Target, an S-adenosyl methyltransferase from Actinomycetes: MLDFDRPVAVLAVALLHFLPDTARPIETIARLRNSLASGSYLAISHAGNEGPPDQMAAALELYRRTPTPMVLRSRTEIAAFLAGFELVEPGLVYLSQWRPDPDDIVEVRDFDGYVGIGRVAR

Starting design, a 90-residue minibinder: SVAILMRMVAFILEEHPKFAEKYRKRLKEVEEEYKKTGDVSKLVSFLKDLQEDYEKSGEAQVAVLVFDPELGEPLAELSEERIKEFLKYQ

Predicted structure:
């Protein structure tokens, strides 16, 4: 059970792009942010809308008939989830740009999206 | 998504030196095992142990929220309780 009086790292991986705008996900994250103790983190990943059109269409089709269809967002829209946090370097970037391990053989796929970590200031 | 999760966990570990010292080597072994086999079971066990140890310490906590059908059932199972807590803010 989480205790919000203590620091918590919330790792929301491949989650937020299943929340439609009608669920007000940016407001939901803002309420969470307001509950987080100093020294807490929110780490997110989110599908971008700027990848190759055929790859984005394929990703959308995978989830089209599910209860939770995928929502693609622009980098600016995704950054709004991290509003009010101090961004950890390198900020909101593609996965391949998020502190890559030099030994990793990683194929960059733009539709895998953006990654960012925000810290609650002390 | 698994690569993202492991990098975020690595970052969080290094922000907490006592836990970084204890878990850094094991996380590297988990990463290497995943690269070889594609199996997430050791990652799931690692995350469960990490979350328990953080909670028992009373200093910090880790909540992993993953929803990706390609990651397999064991990682989704780990996330389910944490997702419910997250969603109460909707």
């Amino acid at each position: 059970m989480l205790d919000f009086d203590r620091p918590v790292a919330v790792l929301a991986v491949a989650l937020l792009h299943f929340l439609p705008d009608t669920a007000r996900p940016i407001e939901t994250i803002a309420r969470l942010r307001n509950s987080l103790a100093s020294g807490s983190y929110l780490a997110i990943s989110h599908a971008g809308n700027e990848g190759p059109p055929d790859q984005m269409a394929a990703a959308l089709e995978l989830y089209r008939r599910t209860p939770t269809p995928m929502v693609l967002r622009s980098r600016t829209e995704i950054a709004a989830f991290l509003a009010g946090f101090e961004l950890v370097e390198p900020g909101l970037v593609y996965l391949s740009q998020w502190r890559p391990d030099p030994d990793d053989i990683v194929e960059v796929r733009d539709f895998d999206g953006y990654v960012g970590i925000g810290r609650v200031a002390r | 998504s698994v690569a993202i999760l492991m990098r975020m966990v690595a970052f969080i570990l290094e922000e907490h030196p006592k836990f970084a010292e204890k878990y850094r080597k094991r996380l590297k072994e988990v990463e290497e095992e995943y690269k070889k086999t594609g199996d997430v079971s050791k990652l799931v066990s690692f995350l469960k142990d990490l979350q328990e140890d953080y909670e028992k310490s009373g200093e910090a906590q880790v909540a992993v929220l993953v929803f990706d059908p390609e990651l397999g059932e064991p990682l989704a199972e780990l996330s389910e309780e944490r997702i419910k807590e997250f969603l109460k803010y909707q």

The site is a largely hydrophobic stretch of the target's strands and neighbouring helices. Binder helix 1 lies across target L11, V13, Y41 and I117, while the binder's strand pairs with the backbone from target P7 to V13. Binder helix 4 reaches target F4 and L32. Below, residues belong to the binder unless marked as the target's. All structures and outcomes come from computation, not experiment.

## Step 1: Positions 59 and 62

Q: What does E59F/V62Y do to the starting design?

A: It ranks lower, so the start is kept. V62 only grazes target A9 and L11, and Y62 likewise grazes target L2 and A9. F59 stays marginal near target R6. Neither ring finds real packing, and I4 loses target V13 and S45, so the added bulk may unsettle the fit.

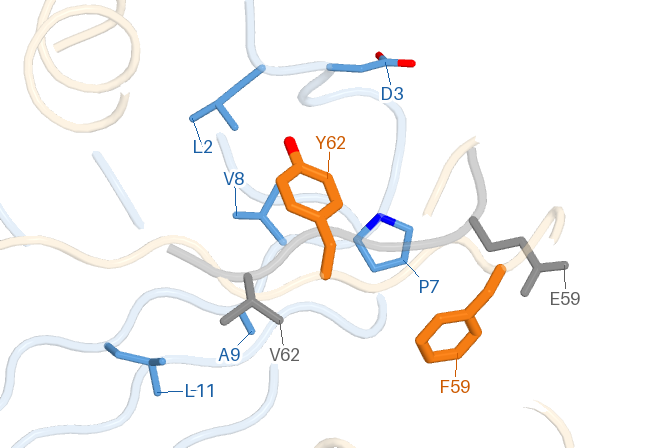
V62Y and E59F near target L2, P7, A9 and L11, with old side chains gray, new ones orange and target residues blue. Only one of the repeated predictions is pictured each time, with dashes for its possible hydrogen bonds; the text counts only contacts that most of the models share.

## Step 2: Positions 67 and 83

Q: How does F67D/I83F compare with the start?

A: The modelled interaction gets stronger, and both mutations are carried forward. F67 packed against target L15 and F18, whereas D67 touches only the latter. F83 takes over target L15, from a position that had no steady contact. Helix 4 may cover this hydrophobic residue better than the loop did, though neither mutation is tested alone.

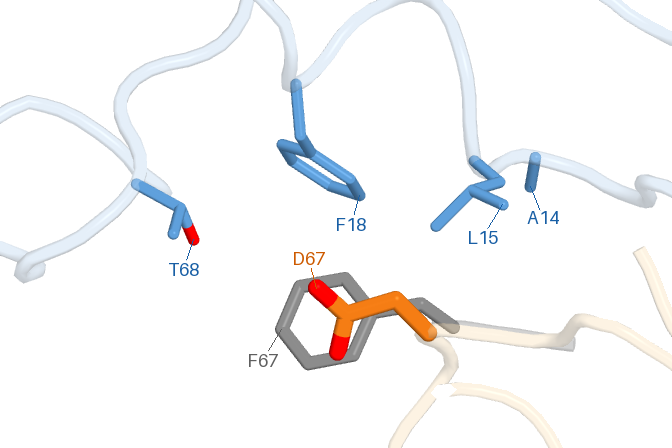
F67D beside target A14, L15 and F18.

## Step 3: Positions 11 and 83

Q: What follows from F11V/F83I?

A: The design ranks lower than the best so far, and both are dropped. V11 keeps target R99 and I117 and adds target W98, but misses target Y41 and V88, which F11 reached. Restoring I83 gives up target L15. Either loss of hydrophobic cover could be responsible.

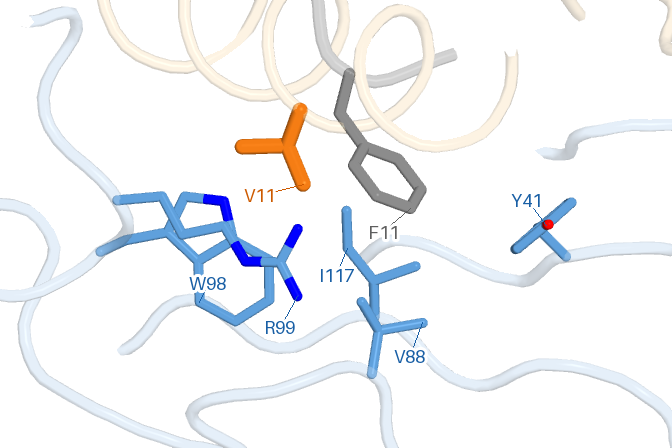
F11V among target Y41, V88, W98, R99 and I117.

## Step 4: Positions 11, 15, 61 and 85

Q: How does the design respond to F11L/E15D/Q61L/E85G?

A: It ranks far lower and is set aside. The complex cannot be placed reliably, so the new contacts are unknown. Previously, F11 and E15 both met target Y41, Q61 hydrogen-bonded to the backbone at target D3, R6 and P7, and E85 touched target M1. Leucine has no side-chain amide for such bonds, and glycine tends to destabilize helices, but the blame cannot be assigned.

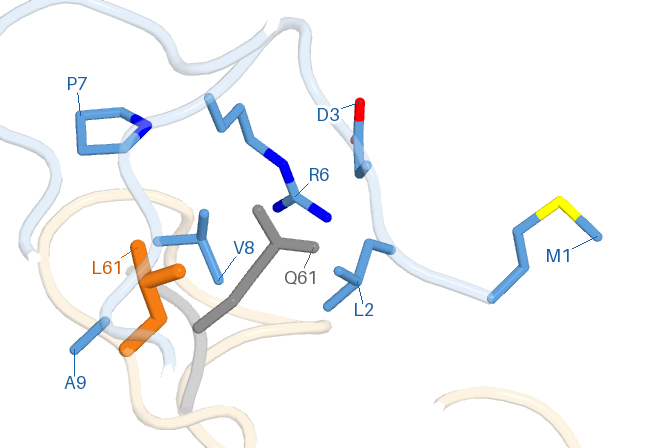
Q61L near target L2, D3, R6, P7 and V8.

## Step 5: Positions 4 and 59

Q: Does I4V/E59D change anything?

A: The ranking holds about level, and the best design so far stays. The smaller V4 loses target S45 but retains target V13, L95 and V115, which may be enough. Position 59, previously marginal, gains a backbone hydrogen bond to target R6, while Q61 loses its own bond to that residue.

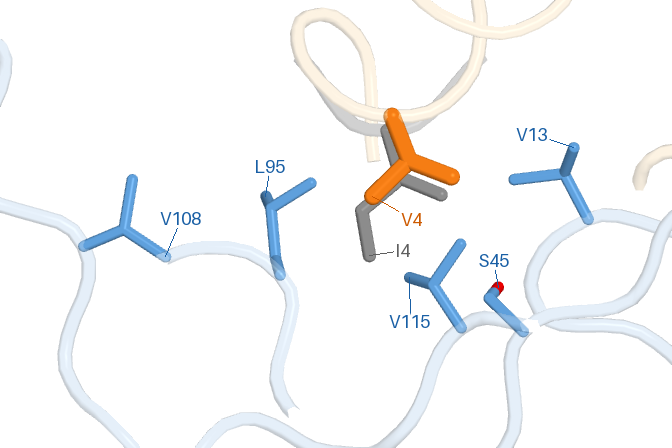
I4V beside target V13, S45, L95 and V115.

## Step 6: Positions 5 and 82

Q: What happens with L5H/R82I?

A: The modelled interaction gets far weaker, with no dependable binding pose, and the pair is discarded. L5 rested on target V13, while R82 only brushed target M1 and L2. A polar histidine against a hydrophobic strand is the likelier cause, although it is not isolated.

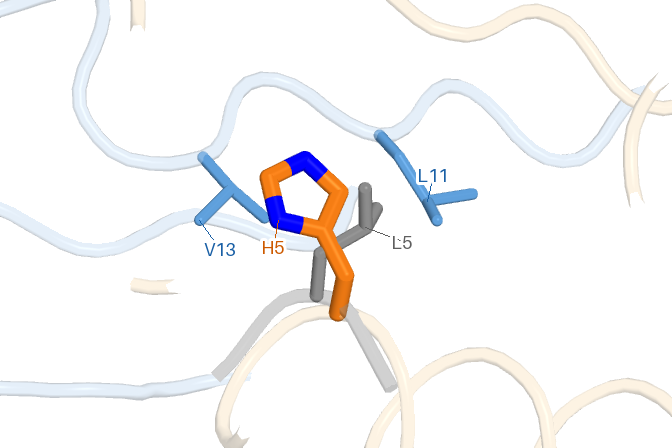
L5H next to target L11 and V13.

## Step 7: Positions 11 and 90

Q: Where does F11M/Q90K rank?

A: About level with the best design so far, which is retained. M11 gives up target Y41, V88 and R99, keeps target I117, and reaches target W98 and V115. A long, flexible hydrophobic side chain can apparently stand in for the ring. K90, like Q90, just skims target R31.

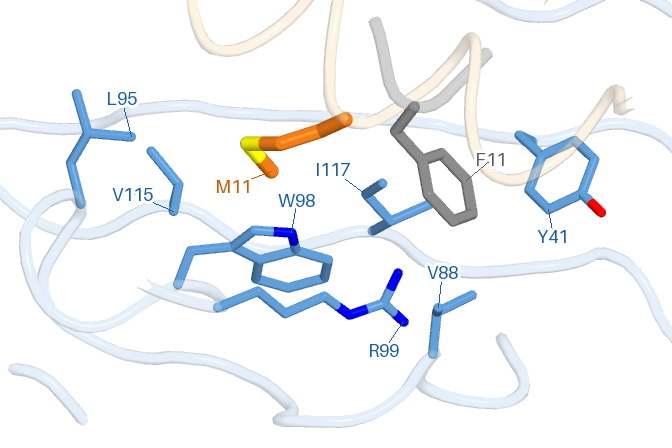
F11M among target Y41, W98, V115 and I117.

## Step 8: Positions 31 and 82

Q: What is the effect of the charge changes in E31Q/R82E?

A: The modelled interaction is essentially unchanged, and neither is kept. Position 31 has no steady contact before or after, and E82 loses only a faint touch on target M1 and L2. Both charges seem too peripheral to matter much.

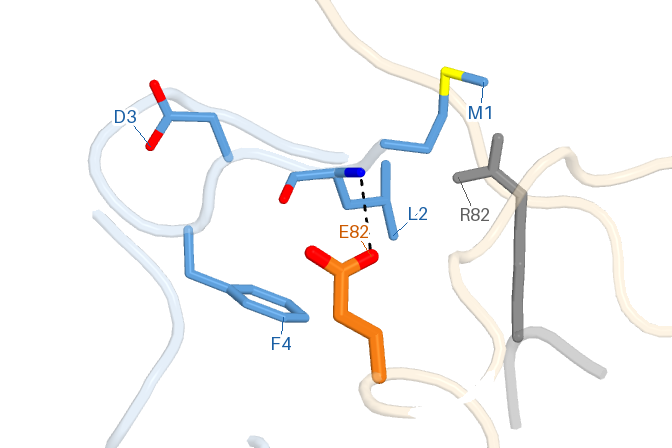
R82E near target M1, L2 and F4, with the old binder overlaid on the new pose.

## Step 9: Positions 12 and 60

Q: How does I12L/A60L fare?

A: It ranks higher and becomes the best design so far. L12 keeps the contacts I12 made with target A9 and Y41 and adds target L11. A60 scarcely reached target P7, but L60 packs against target P7, V8, A9 and Y41. E15 also gains a salt bridge to target R119. Fuller coverage of this hydrophobic patch plausibly explains the gain.

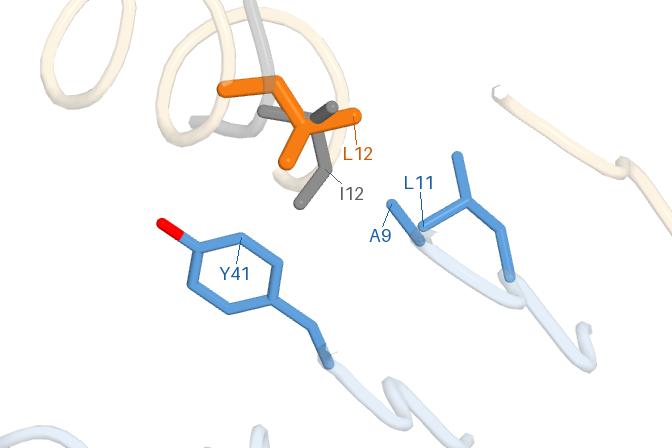
I12L against target A9, L11 and Y41.

## Step 10: Positions 12, 62, 68 and 76

Q: What comes of L12I/V62I/D68A/A76R?

A: The ranking barely moves, and none is adopted. I12 loses target L11, and I62 only grazes that residue, where V62 packed against it. Position 68 stays marginal, and position 76 stays out of contact. Since isoleucine can return to position 12 with no evident cost, L60 probably supplied more of the gain in step 9.

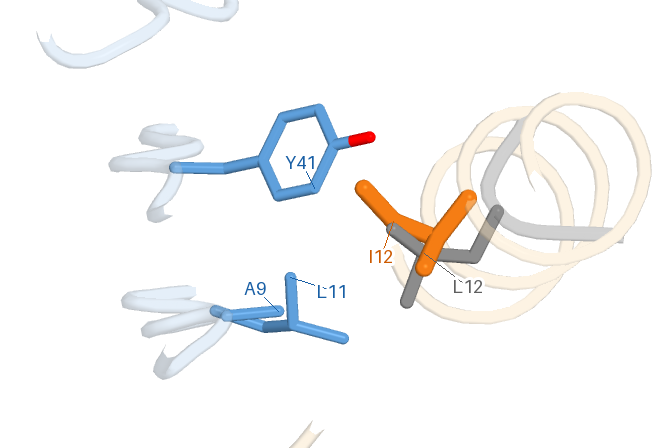
L12I beside target A9, L11 and Y41.

## Step 11: Positions 12 and 68

Q: What does L12F/D68N do?

A: The modelled interaction gets weaker, so L12 and D68 stay. F12 keeps the leucine's partners and adds target A43 and I117. However, L5 loses target L11, and R7 loses target L95 and P100, suggesting that the ring pushes helix 1 out of place. N68 sheds only faint contacts, making it the less likely cause.

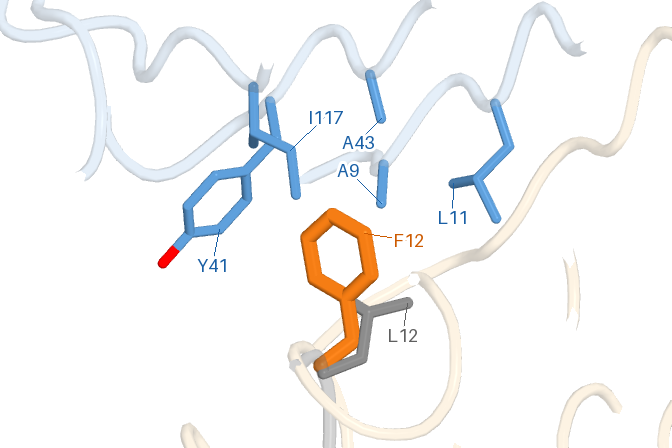
L12F among target A9, L11, Y41, A43 and I117.

## Step 12: Positions 60 and 61

Q: How does L60N/Q61L compare with the best design so far?

A: It ranks far lower and is dropped. Of the patch L60 covered, polar N60 touches only target V8. L61 retains only target L2, losing both the glutamine's side-chain hydrogen bonds and the backbone pairing with target P7 and A9. This end of the strand appears to come loose. Q61L also featured in the large drop of step 4, but is never tested alone.

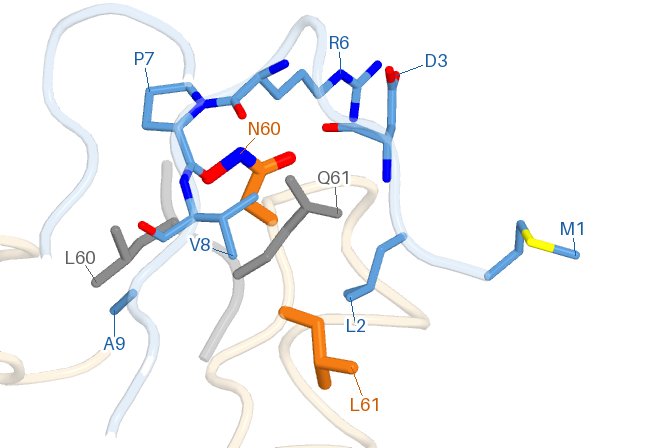
Q61L and L60N near target L2, D3, P7, V8 and A9.

## Step 13: Positions 2, 6, 85 and 89

Q: What is the result of V2I/M6F/E85L/Y89N?

A: The design ranks higher, and all four are carried forward. I2 newly brushes target V13, while position 6 remains out of contact. L85 gives up the packing of E85 on target M1 and L2, along with a hydrogen bond, and N89 loses the contact of Y89 with target F4. These contacts do not explain the improvement.

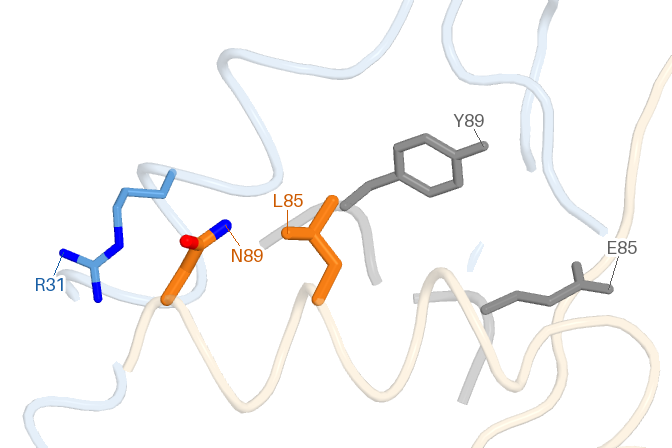
Y89N and E85L with target R31, the old binder overlaid on the new pose.

## Step 14: Positions 62 and 68

Q: Does V62I/D68A shift the ranking?

A: Not appreciably, and the best design so far stands. I62 packs against target L11 just as V62 does, and position 68 has no steady contact either way. The extra methylene seems to fit without adding anything.

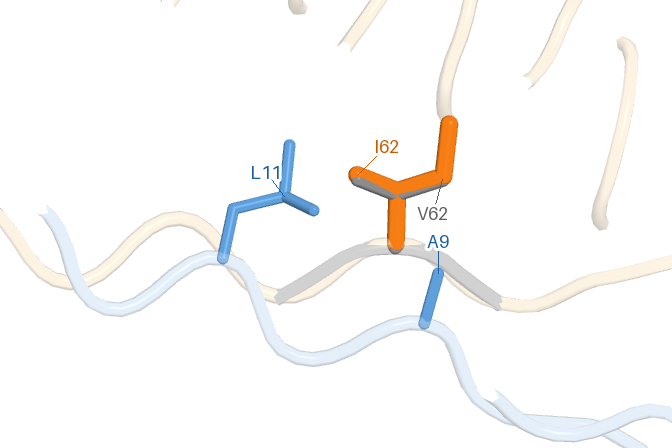
V62I beside target A9 and L11.

## Step 15: Positions 55 and 68

Q: What happens under E55K/D68A?

A: The modelled interaction stays about as strong, and neither is kept. E55 had no steady contact, K55 merely brushes target M1, and position 68 remains free. Removing these acids probably matters little because neither has a steady partner on the target.

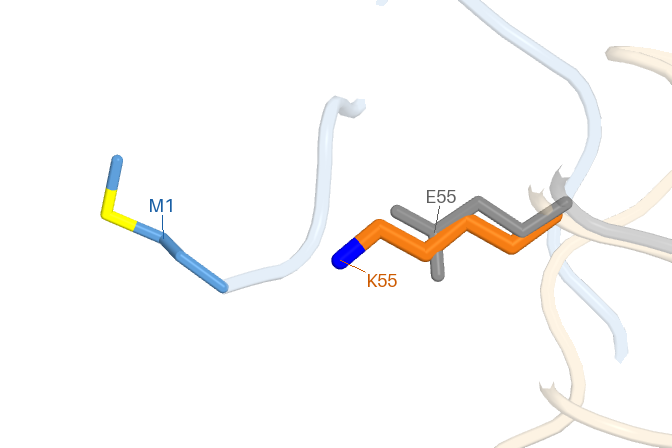
E55K near target M1.

## Step 16: Positions 62 and 82

Q: How does V62M/R82N rank?

A: Much the same, so nothing is carried forward. M62 trades packing on target L11 for a light touch there and on target A9. N82 loses the contact R82 now makes with target F4. Neither contact appears essential.

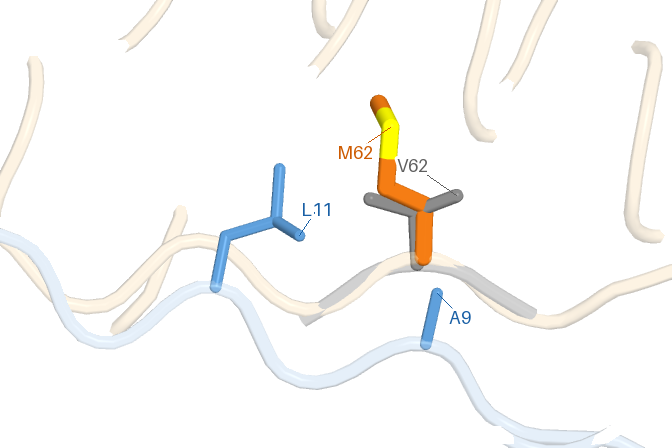
V62M beside target A9 and L11.

## Step 17: Positions 15 and 81

Q: What follows from E15M/E81M?

A: The modelled interaction shows no clear change, and both glutamates stay. E15 hydrogen-bonds to target Y41 and forms a salt bridge with target R119, whereas M15 only grazes them. Position 81 makes no steady contact either way. The polar bonds may bring little net benefit, since water competes for the same groups.

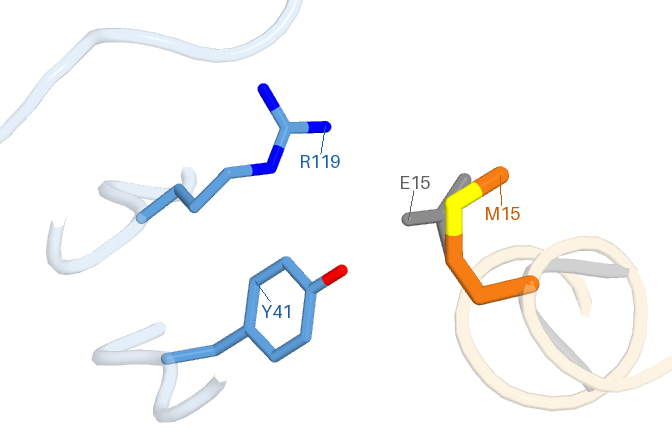
E15M near target Y41 and R119.

## Step 18: Positions 11 and 59

Q: What does F11Y/E59L bring?

A: The design ranks about the same, and the pair is not adopted. Y11 preserves the phenylalanine's packing, adds target W98 and hydrogen-bonds to target R119. The hydroxyl seems to be accommodated, though its bond brings no evident gain. L59, like E59, only skims target P7.

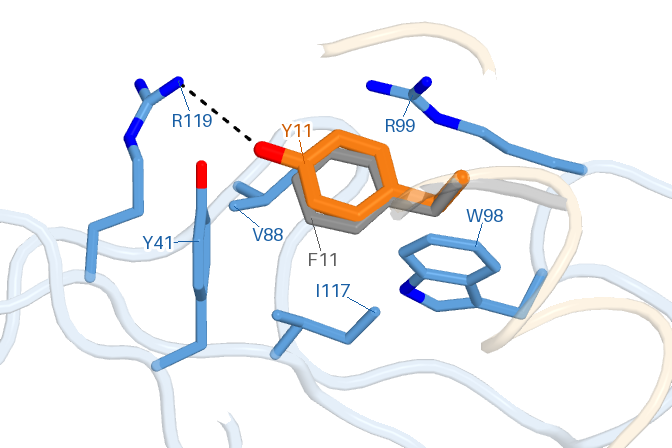
F11Y among target Y41, V88, W98, R99, I117 and R119.

## The resulting design

The best design overall comes from step 13 and carries V2I/M6F/I12L/A60L/F67D/I83F/E85L/Y89N. It ranks far higher than the start, with a confidently predicted interface.

Final sequence: SIAILFRMVAFLLEEHPKFAEKYRKRLKEVEEEYKKTGDVSKLVSFLKDLQEDYEKSGELQVAVLVDDPELGEPLAELSEERFKLFLKNQ

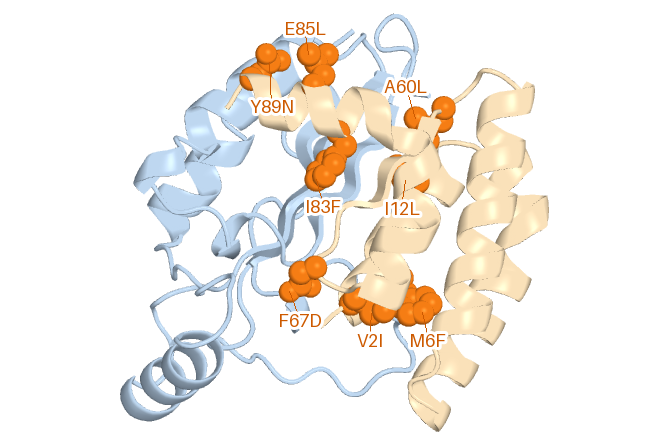
The final complex, with the target pale blue, the binder pale orange and side chains that differ from the start as orange spheres.

## What the target wants

The predictions favor a hydrophobic helix face beside a paired strand. On helix 1, I4, L5, M8, F11 and L12 cover target L11, V13, Y41, L95 and I117. Position 4 accepts isoleucine or valine, position 11 phenylalanine, tyrosine or methionine, and position 12 leucine or isoleucine.

They also favor leucine at 60, against target P7 to A9, and glutamine at 61, bonding to the target backbone. Positions 61, 63 and 65 hold the strand pairing, while 62 tolerates valine, isoleucine or methionine. D67 with F83 is favored as a pair, although F83 makes no steady target contact in the final model. Charges at 15, 31, 55, 68 and 82 seem to matter little.

The changes to avoid, each seen only in combination, are histidine at 5, valine at 11, phenylalanine at 12, asparagine at 60, leucine at 61 and tyrosine at 62. An added contact is most promising when it covers hydrophobic surface and leaves the helix and strand seated.